Interviewer: The target is the mitochondrial Cx9C motif-containing protein 4, from saccharomyceta.

Target sequence: MKPKPIPTSSQPCHSFACAIQDCLTKNSYQEERCRDQIIALYKCCDLFYQENGRDARTPSCPRPDLLKLKLQQYGLM

Starting minibinder: SKLEEKRFRLLARLFASVMVFYENKKAVKAVTKEVMEEFKASSPKEKADYFNPKKLAFLKLVRKKADKYQ

This is the structural model for those sequences.
Amino acid sequence: MKPKPIPTSSQPCHSFACAIQDCLTKNSYQEERCRDQIIALYKCCDLFYQENGRDARTPSCPRPDLLKLKLQQYGLM
Amino acid sequence: SKLEEKRFRLLARLFASVMVFYENKKAVKAVTKEVMEEFKASSPKEKADYFNPKKLAFLKLVRKKADKYQ
Repeated sequence: MKPKPIPTSSQPCHSFACAIQDCLTKNSYQEERCRDQIIALYKCCDLFYQENGRDARTPSCPRPDLLKLKLQQYGLM
Repeated sequence: SKLEEKRFRLLARLFASVMVFYENKKAVKAVTKEVMEEFKASSPKEKADYFNPKKLAFLKLVRKKADKYQ
């Protein structure tokens, strides 16, 4: 049994970023039609920082200060 | 192609707005411009990777450019 390092397919919150891109492609790049997917990404990023600390980084997530503003904008904190 | 560039610019603009303060329109425009410059200079293989969400190449590019505006 070999321990697996963090594989590319398990990058934190990457699947939520993929969902936004797929949604945009299906909806003529109309951001407002993909709001649920954008919110889902922000919720994933919030958990990511809670679990890994505010200094943790993943390409799929805005930095913590911006994330806080986005969550406030959507009424999620 | 011009269609390819238009689609990529729309994608880059949205993810730039995700990664920088949404009220900072100057920063969003600057990140989008820098991402587009890198895209246009990229090989066909690199461009295909930017459109493949499983490769993270696009998100890493946007993240790198947006870090200047945090």

Every structure and binding outcome here is predicted, not measured.

The first round is F15Y+F51W+K54A. What do those binder residues touch, and what happens?

Designer: Phe15 rests against the target's Ile20, Phe51 has a backbone hydrogen bond with target Gln21, and Lys54 grazes target His14. The set is predicted to weaken binding severely, leaving no reliable pose. Burying a new hydroxyl beside Ile20 could be costly, but no single substitution can be blamed. The starting design remains the parent.

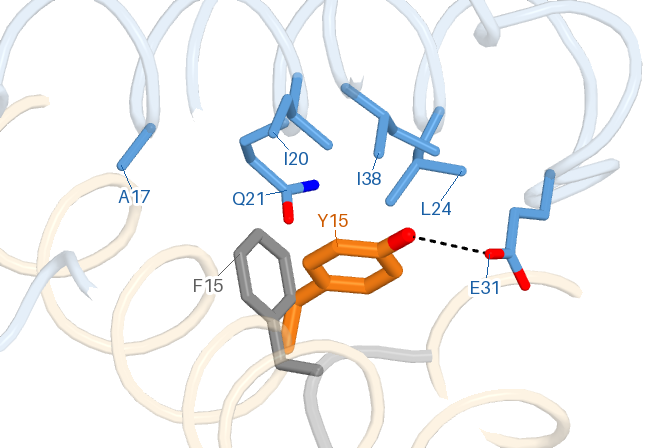
F15Y near target Ile20, Gln21 and Leu24, with the old side chain gray, the new one orange and target residues blue. Each close-up shows one of several predicted models, with close polar atoms joined by dashes; some don't hold up in repeat predictions, and the text doesn't count them.

Interviewer: What about L11K, in the binder's first helix?

Designer: Leu11 packs against the target's Gln21. Lysine is predicted to strengthen binding greatly, and this variant becomes the parent. Lys11 hydrogen-bonds to Gln21 and lies against both it and target Leu24. Binder Phe15 also reaches Gln21, while binder Phe51 loses its bond there. Lysine probably suits this spot because its carbon stem can cover a leucine while its amine satisfies a polar amide.

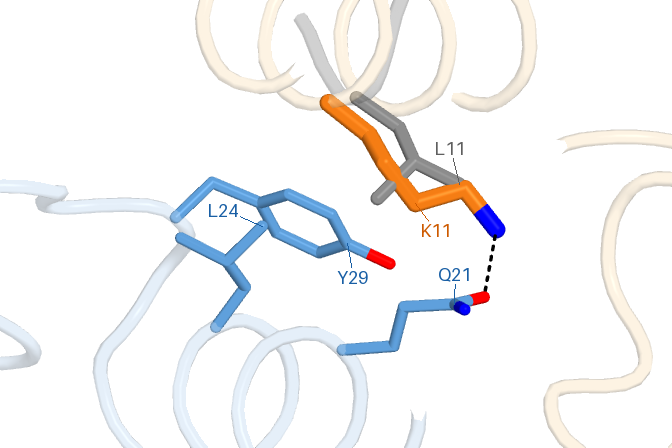
L11K beside target Gln21, Leu24 and Tyr29.

Interviewer: How does R7K+V20L compare with that parent?

Designer: Binder Arg7 leans on the target's Tyr29, and Val20 just brushes target Leu66 and Lys70. Predicted binding is far weaker, so the pair is dropped. The complex has no dependable arrangement, leaving no contacts to explain why such conservative changes cost so much.

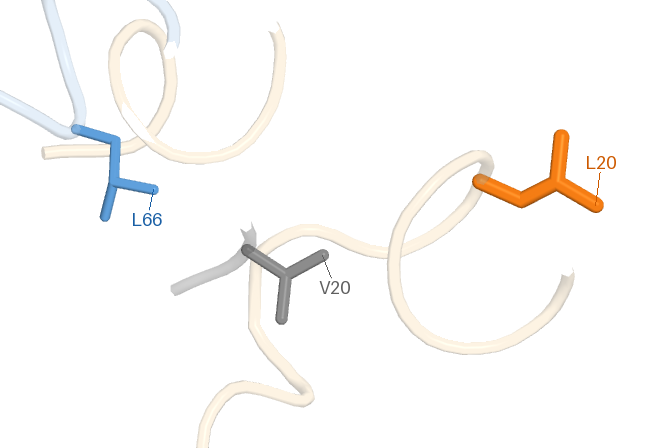
V20L near target Leu66, with the variant overlaid on the parent's pose.

Interviewer: And K11R?

Designer: Binder Lys11 bonds to the target's Gln21 and covers its Leu24. Arginine is predicted to weaken binding, so lysine stays. Arg11 makes the same contacts, but binder Pro53 loses its packing against target Cys18 and Gln21. The broader guanidinium group may nudge the binder enough to loosen that loop.

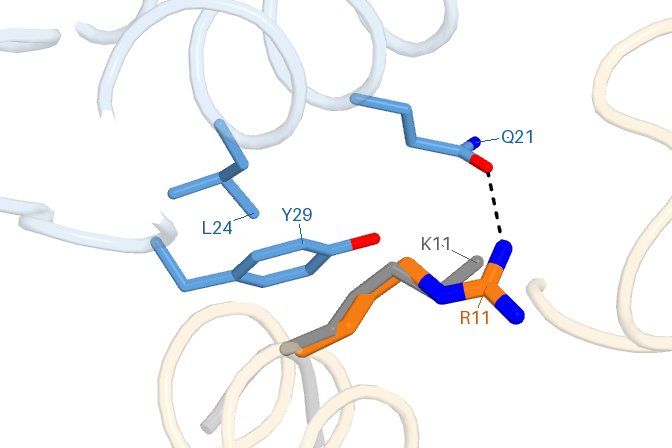
K11R with target Gln21, Leu24 and Tyr29.

Interviewer: What happens with V18I+F21G?

Designer: Val18, in the binder's first helix, meets the target's Tyr42, and Phe21, in the following loop, meets target Leu66 and Leu69. Together the substitutions are predicted to strengthen binding, and both are carried forward. Ile18 lightly touches target Ile20, Leu41, Tyr42, Pro62 and Leu66, while Gly21 only skims Leu66. Binder Arg13 loses a salt bridge to target Glu31, and binder Ser17 a backbone hydrogen bond to target Lys70. Isoleucine may suit that hydrophobic hollow, but the contacts don't readily explain the gain.

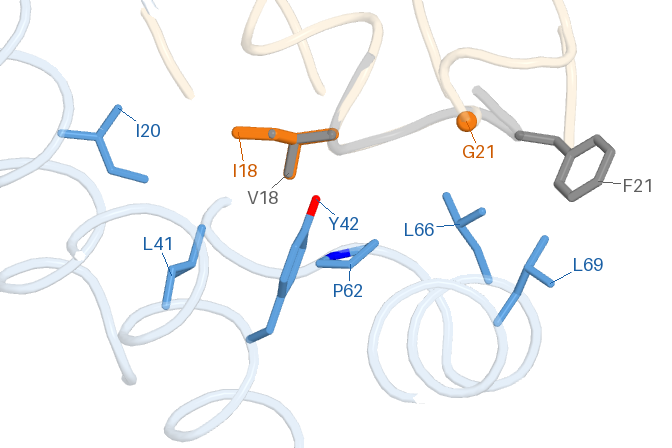
V18I+F21G among target Ile20, Leu41, Tyr42, Pro62, Leu66 and Leu69.

Interviewer: Next is L14R+D67Y. Where do those sit?

Designer: Leu14, in the binder's first helix, nestles among the target's Leu24, Glu31 and Ile38. Asp67, in its fourth helix, forms a salt bridge with target Arg63. This pair is predicted to weaken binding sharply, and no trustworthy pose emerges. Pushing a charge into a largely nonpolar patch could be responsible, as could removing the salt bridge.

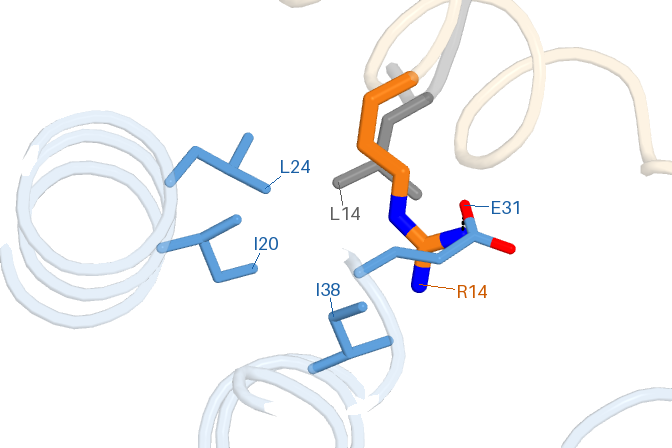
L14R near target Ile20, Leu24, Glu31 and Ile38.

Interviewer: How about R7A+I18E+L56F?

Designer: The binder's Arg7 contacts target Tyr29, its Ile18 borders the hydrophobic hollow, and its Leu56 lies against target Gln11 and His14. Much weaker binding is predicted, with no convincing placement of the binder. A carboxylate in that oily hollow is a plausible cause, although the other substitutions may contribute.

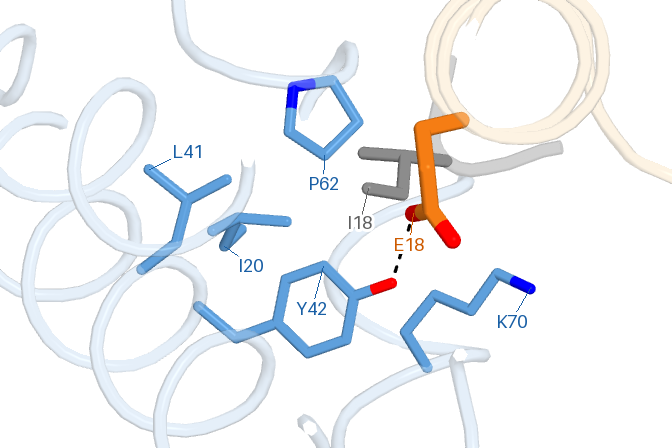
I18E with target Ile20, Leu41, Tyr42, Pro62 and Lys70.

Interviewer: What does K11F+R13M do?

Designer: Binder Lys11 has its hydrogen bond to the target's Gln21, while Arg13 hardly reaches target Glu31. The combination is predicted to weaken binding greatly. Phe11 packs against target Gln21, Leu24 and Tyr29 without that bond, and Met13 finds no lasting partner. Binder Leu14 also slips off target Ile38, and binder Pro53 off Gln21. This fits a need for a polar tip at position 11, though R13M may share the blame.

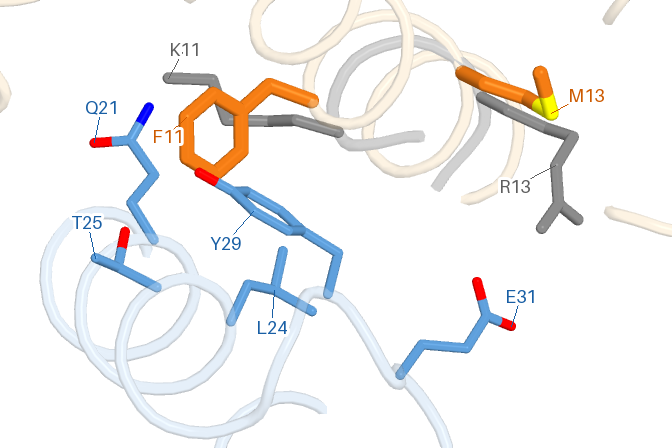
K11F+R13M near target Gln21, Leu24, Tyr29 and Glu31.

Interviewer: And L10K+L59D+Q70K?

Designer: On the binder, Leu10 touches target Tyr29, Leu59 touches target Ala17 and Pro59, and Gln70 touches target Arg63. The prediction is weaker binding. Lys10 keeps its contact, but binder Lys70 has no stable one. Asp59 stays on Pro59 and trades Ala17 for hydrogen bonds to target His14 and Ser60, while binder Lys55 gains a backbone hydrogen bond to His14. Those bonds may not repay the cost of stripping water from an aspartate.

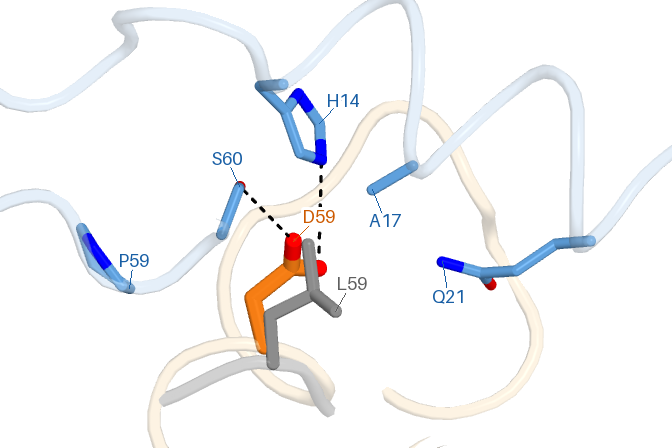
L59D among target His14, Ala17, Pro59 and Ser60.

Interviewer: What comes of L14V?

Designer: Binder Leu14 spans the target's Leu24, Glu31 and Ile38. Valine leaves predicted binding about the same, and the parent stands. Val14 no longer reaches Ile38, and binder Lys11 shifts from target Leu24 to Tyr29. A smaller hydrophobic side chain appears sufficient here.

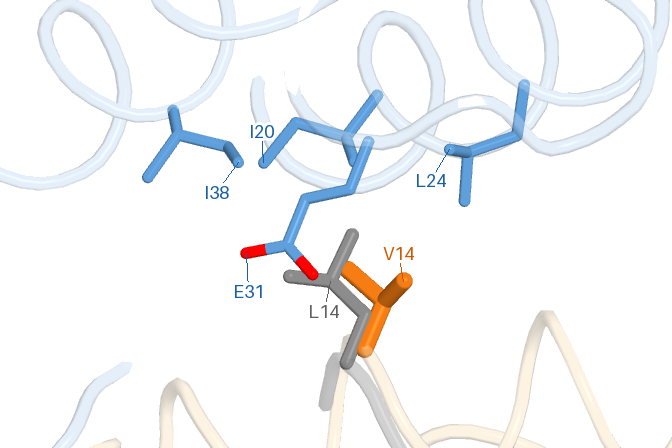
L14V beside target Ile20, Leu24, Glu31 and Ile38.

Interviewer: What about L10K on its own?

Designer: Binder Leu10 rests on the target's Tyr29. No real change in binding is predicted, so leucine stays. Lys10 keeps the contact, presumably through its carbon stem. That suggests the earlier loss with L10K+L59D+Q70K comes from L59D, Q70K or both.

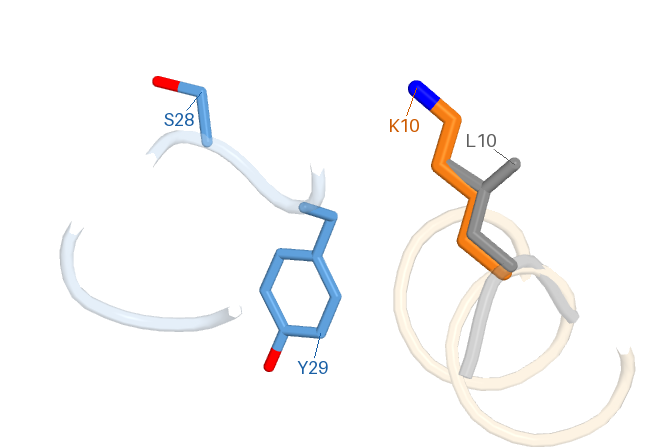
L10K next to target Ser28 and Tyr29.

Interviewer: How does R63W fare, in the binder's fourth helix?

Designer: Binder Arg63 lies on the target's Pro59 and hydrogen-bonds to the backbone of target Cys61, but sits near the target's own positively charged Arg63. Tryptophan is predicted to make little difference and isn't kept. It covers target Arg57, Thr58 and Pro59, while binder Met19 loses touch with target Ser60. New packing and reduced repulsion may offset the lost hydrogen bond.

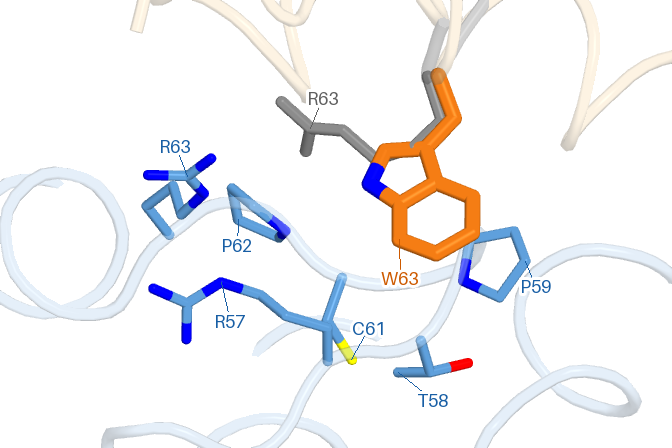
R63W with target Arg57, Thr58, Pro59, Cys61 and Arg63.

Interviewer: The next round is S17K+Y22E+F51I. What changes?

Designer: The binder's Ser17 and Phe51 have no consistent partners in this parent, and its Tyr22 packs against target Lys70. The trio is predicted to strengthen binding and gives the new parent. Lys17 lies along target Glu31 and forms a salt bridge with it, Glu22 grazes Lys70, and Ile51 grazes target Gln21. Better charge matching is a likely reason, though no substitution is tested separately.

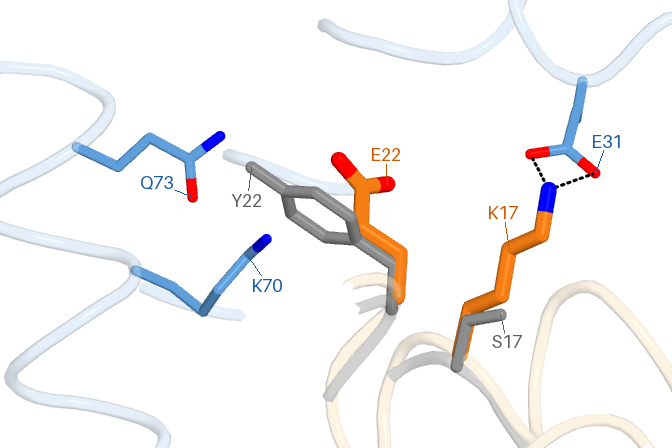
S17K+Y22E near target Glu31, Lys70 and Gln73.

Interviewer: And I18W?

Designer: Binder Ile18 makes light contacts around the hollow, including the target's Ile20, Leu41 and Tyr42. Tryptophan is predicted to weaken binding. It packs against target Ile20, Glu31 and Ile38 and hydrogen-bonds to Glu31, but the binder's Lys11, Leu14 and Phe15 lose contact with target Leu24, Ile38 and Ala17, respectively. The large ring seems to gain its contacts at its neighbours' expense.

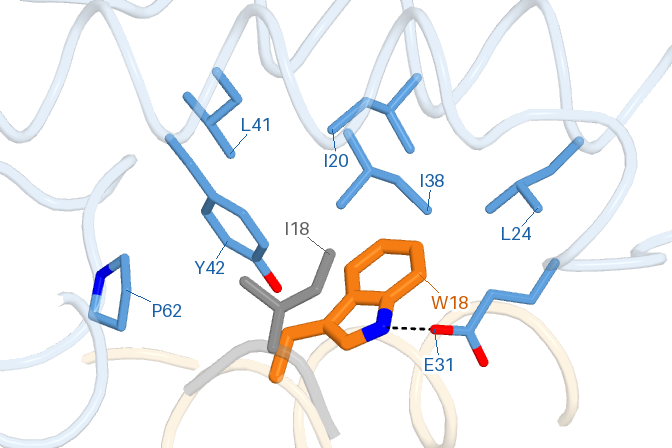
I18W among target Ile20, Glu31, Ile38, Leu41 and Tyr42.

Interviewer: What happens with E23T+L56H?

Designer: Glu23, in a binder loop, skims the target's Lys70 and Gln73, and binder Leu56 sits against target Gln11 and His14. Binding is predicted to hold about level, so neither is adopted. Thr23 has no steady partner. His56 keeps leucine's contacts, adds target Ser9, and hydrogen-bonds to Gln11 and the Ser9 backbone, while binder Phe58 settles against target Gln21. The new bonds may merely replace bonds to water.

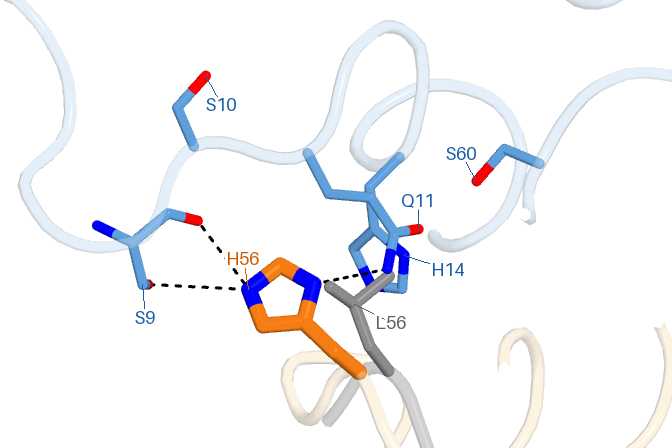
L56H beside target Ser9, Gln11 and His14.

Interviewer: How about K55Q?

Designer: Binder Lys55, a loop residue, only brushes the target's His14. Predicted binding is essentially unchanged, and lysine stays. Glutamine is just as peripheral, which probably explains why the charge matters little.

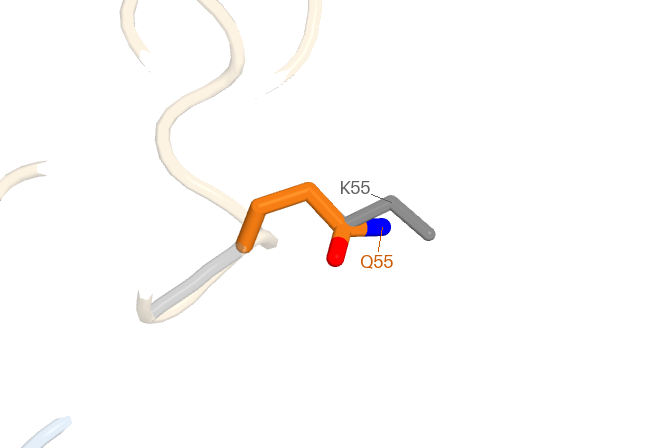
K55Q, with no target residue near enough to be drawn.

Interviewer: What does R7W do?

Designer: Binder Arg7 lies against the target's Tyr29. Tryptophan is predicted to neither strengthen nor weaken binding appreciably, so the parent is retained. Trp7 meets the same tyrosine, suggesting that a flat indole can stand in for arginine there.

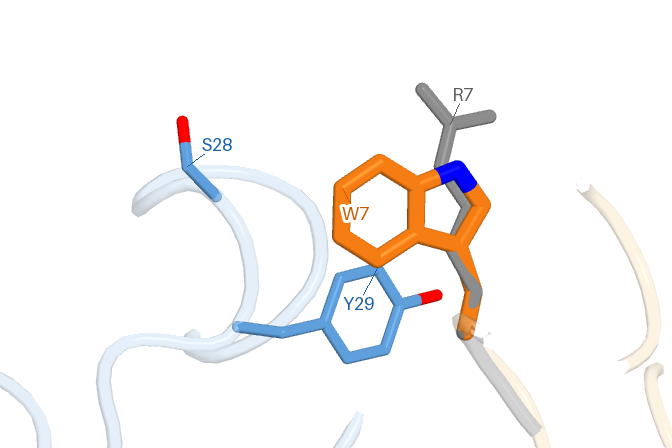
R7W next to target Ser28 and Tyr29.

Interviewer: And R7M+F58Y+R63G?

Designer: Binder Arg7 touches target Tyr29, and Phe58 grazes target Gln21. Binder Arg63 contacts the target's Pro59 and Arg63 and bonds to its Cys61 backbone. This set is predicted to weaken binding. Met7 keeps Tyr29, Tyr58 skims target Ala17, Cys18 and Gln21, and Gly63 holds nothing. Binder Ile18 and Leu59 gain packing against target Leu41 and Ser60, respectively, while binder Pro53 loses Cys18. Glycine is a reasonable suspect, since it removes contacts and can destabilize a helix, but its effect isn't isolated.

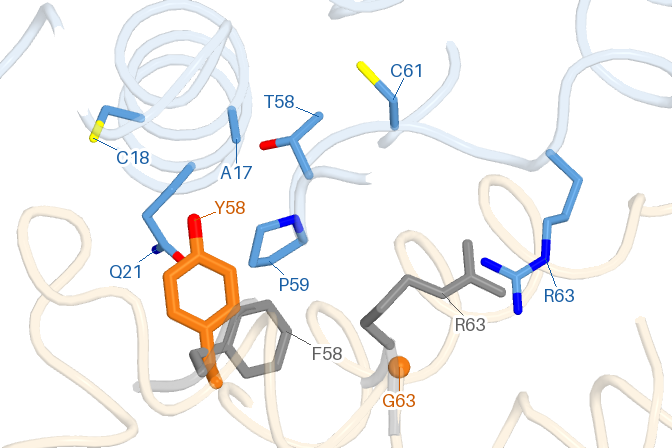
F58Y+R63G near target Ala17, Gln21, Pro59, Cys61 and Arg63.

Interviewer: Which design ranks best overall?

Designer: The one carrying L11K+S17K+V18I+F21G+Y22E+F51I. It is predicted to bind far more strongly than the start, with a confidently modelled interface.

Its sequence is: SKLEEKRFRLKARLFAKIMVGEENKKAVKAVTKEVMEEFKASSPKEKADYINPKKLAFLKLVRKKADKYQ

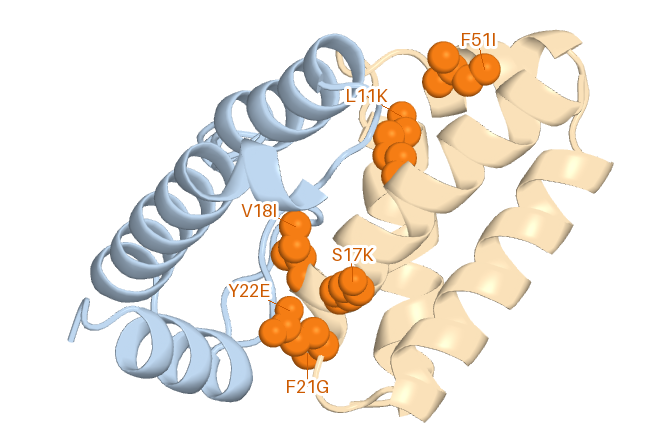
The whole final complex, with the target pale blue, the binder pale orange and side chains that differ from the start as orange spheres.

Interviewer: So what does this target want from a binder?

Designer: The predictions favor a first helix with a hydrophobic face and well-placed positive charges. The clearest preference is lysine at binder position 11, bonding to target Gln21 and covering Leu24; it outranks both leucine and arginine. Binder position 14 takes leucine or valine, Phe15 covers target Ile20, and Met19 meets the target loop from Ser60 to Pro62. A medium-sized hydrophobic residue at 18 and a lysine at 17, facing target Glu31, both belong to favored combinations. Binder positions 7 and 10 accept some other long or flat side chains against target Tyr29.

Further along the binder, Pro53, Leu56 and Leu59 supply nonpolar packing around target His14, Ala17 and Pro59. Position 63 works with arginine or tryptophan, and Asp67 pairs with target Arg63.

The predictions disfavor tryptophan at binder position 18. Less certainly, because these come in combinations, they argue against charges at 14, 18 and 59, phenylalanine at 11, tyrosine at 15 and glycine at 63. Even the mild-looking R7K+V20L is best avoided, and extra hydrogen bonds alone don't assure stronger predicted binding.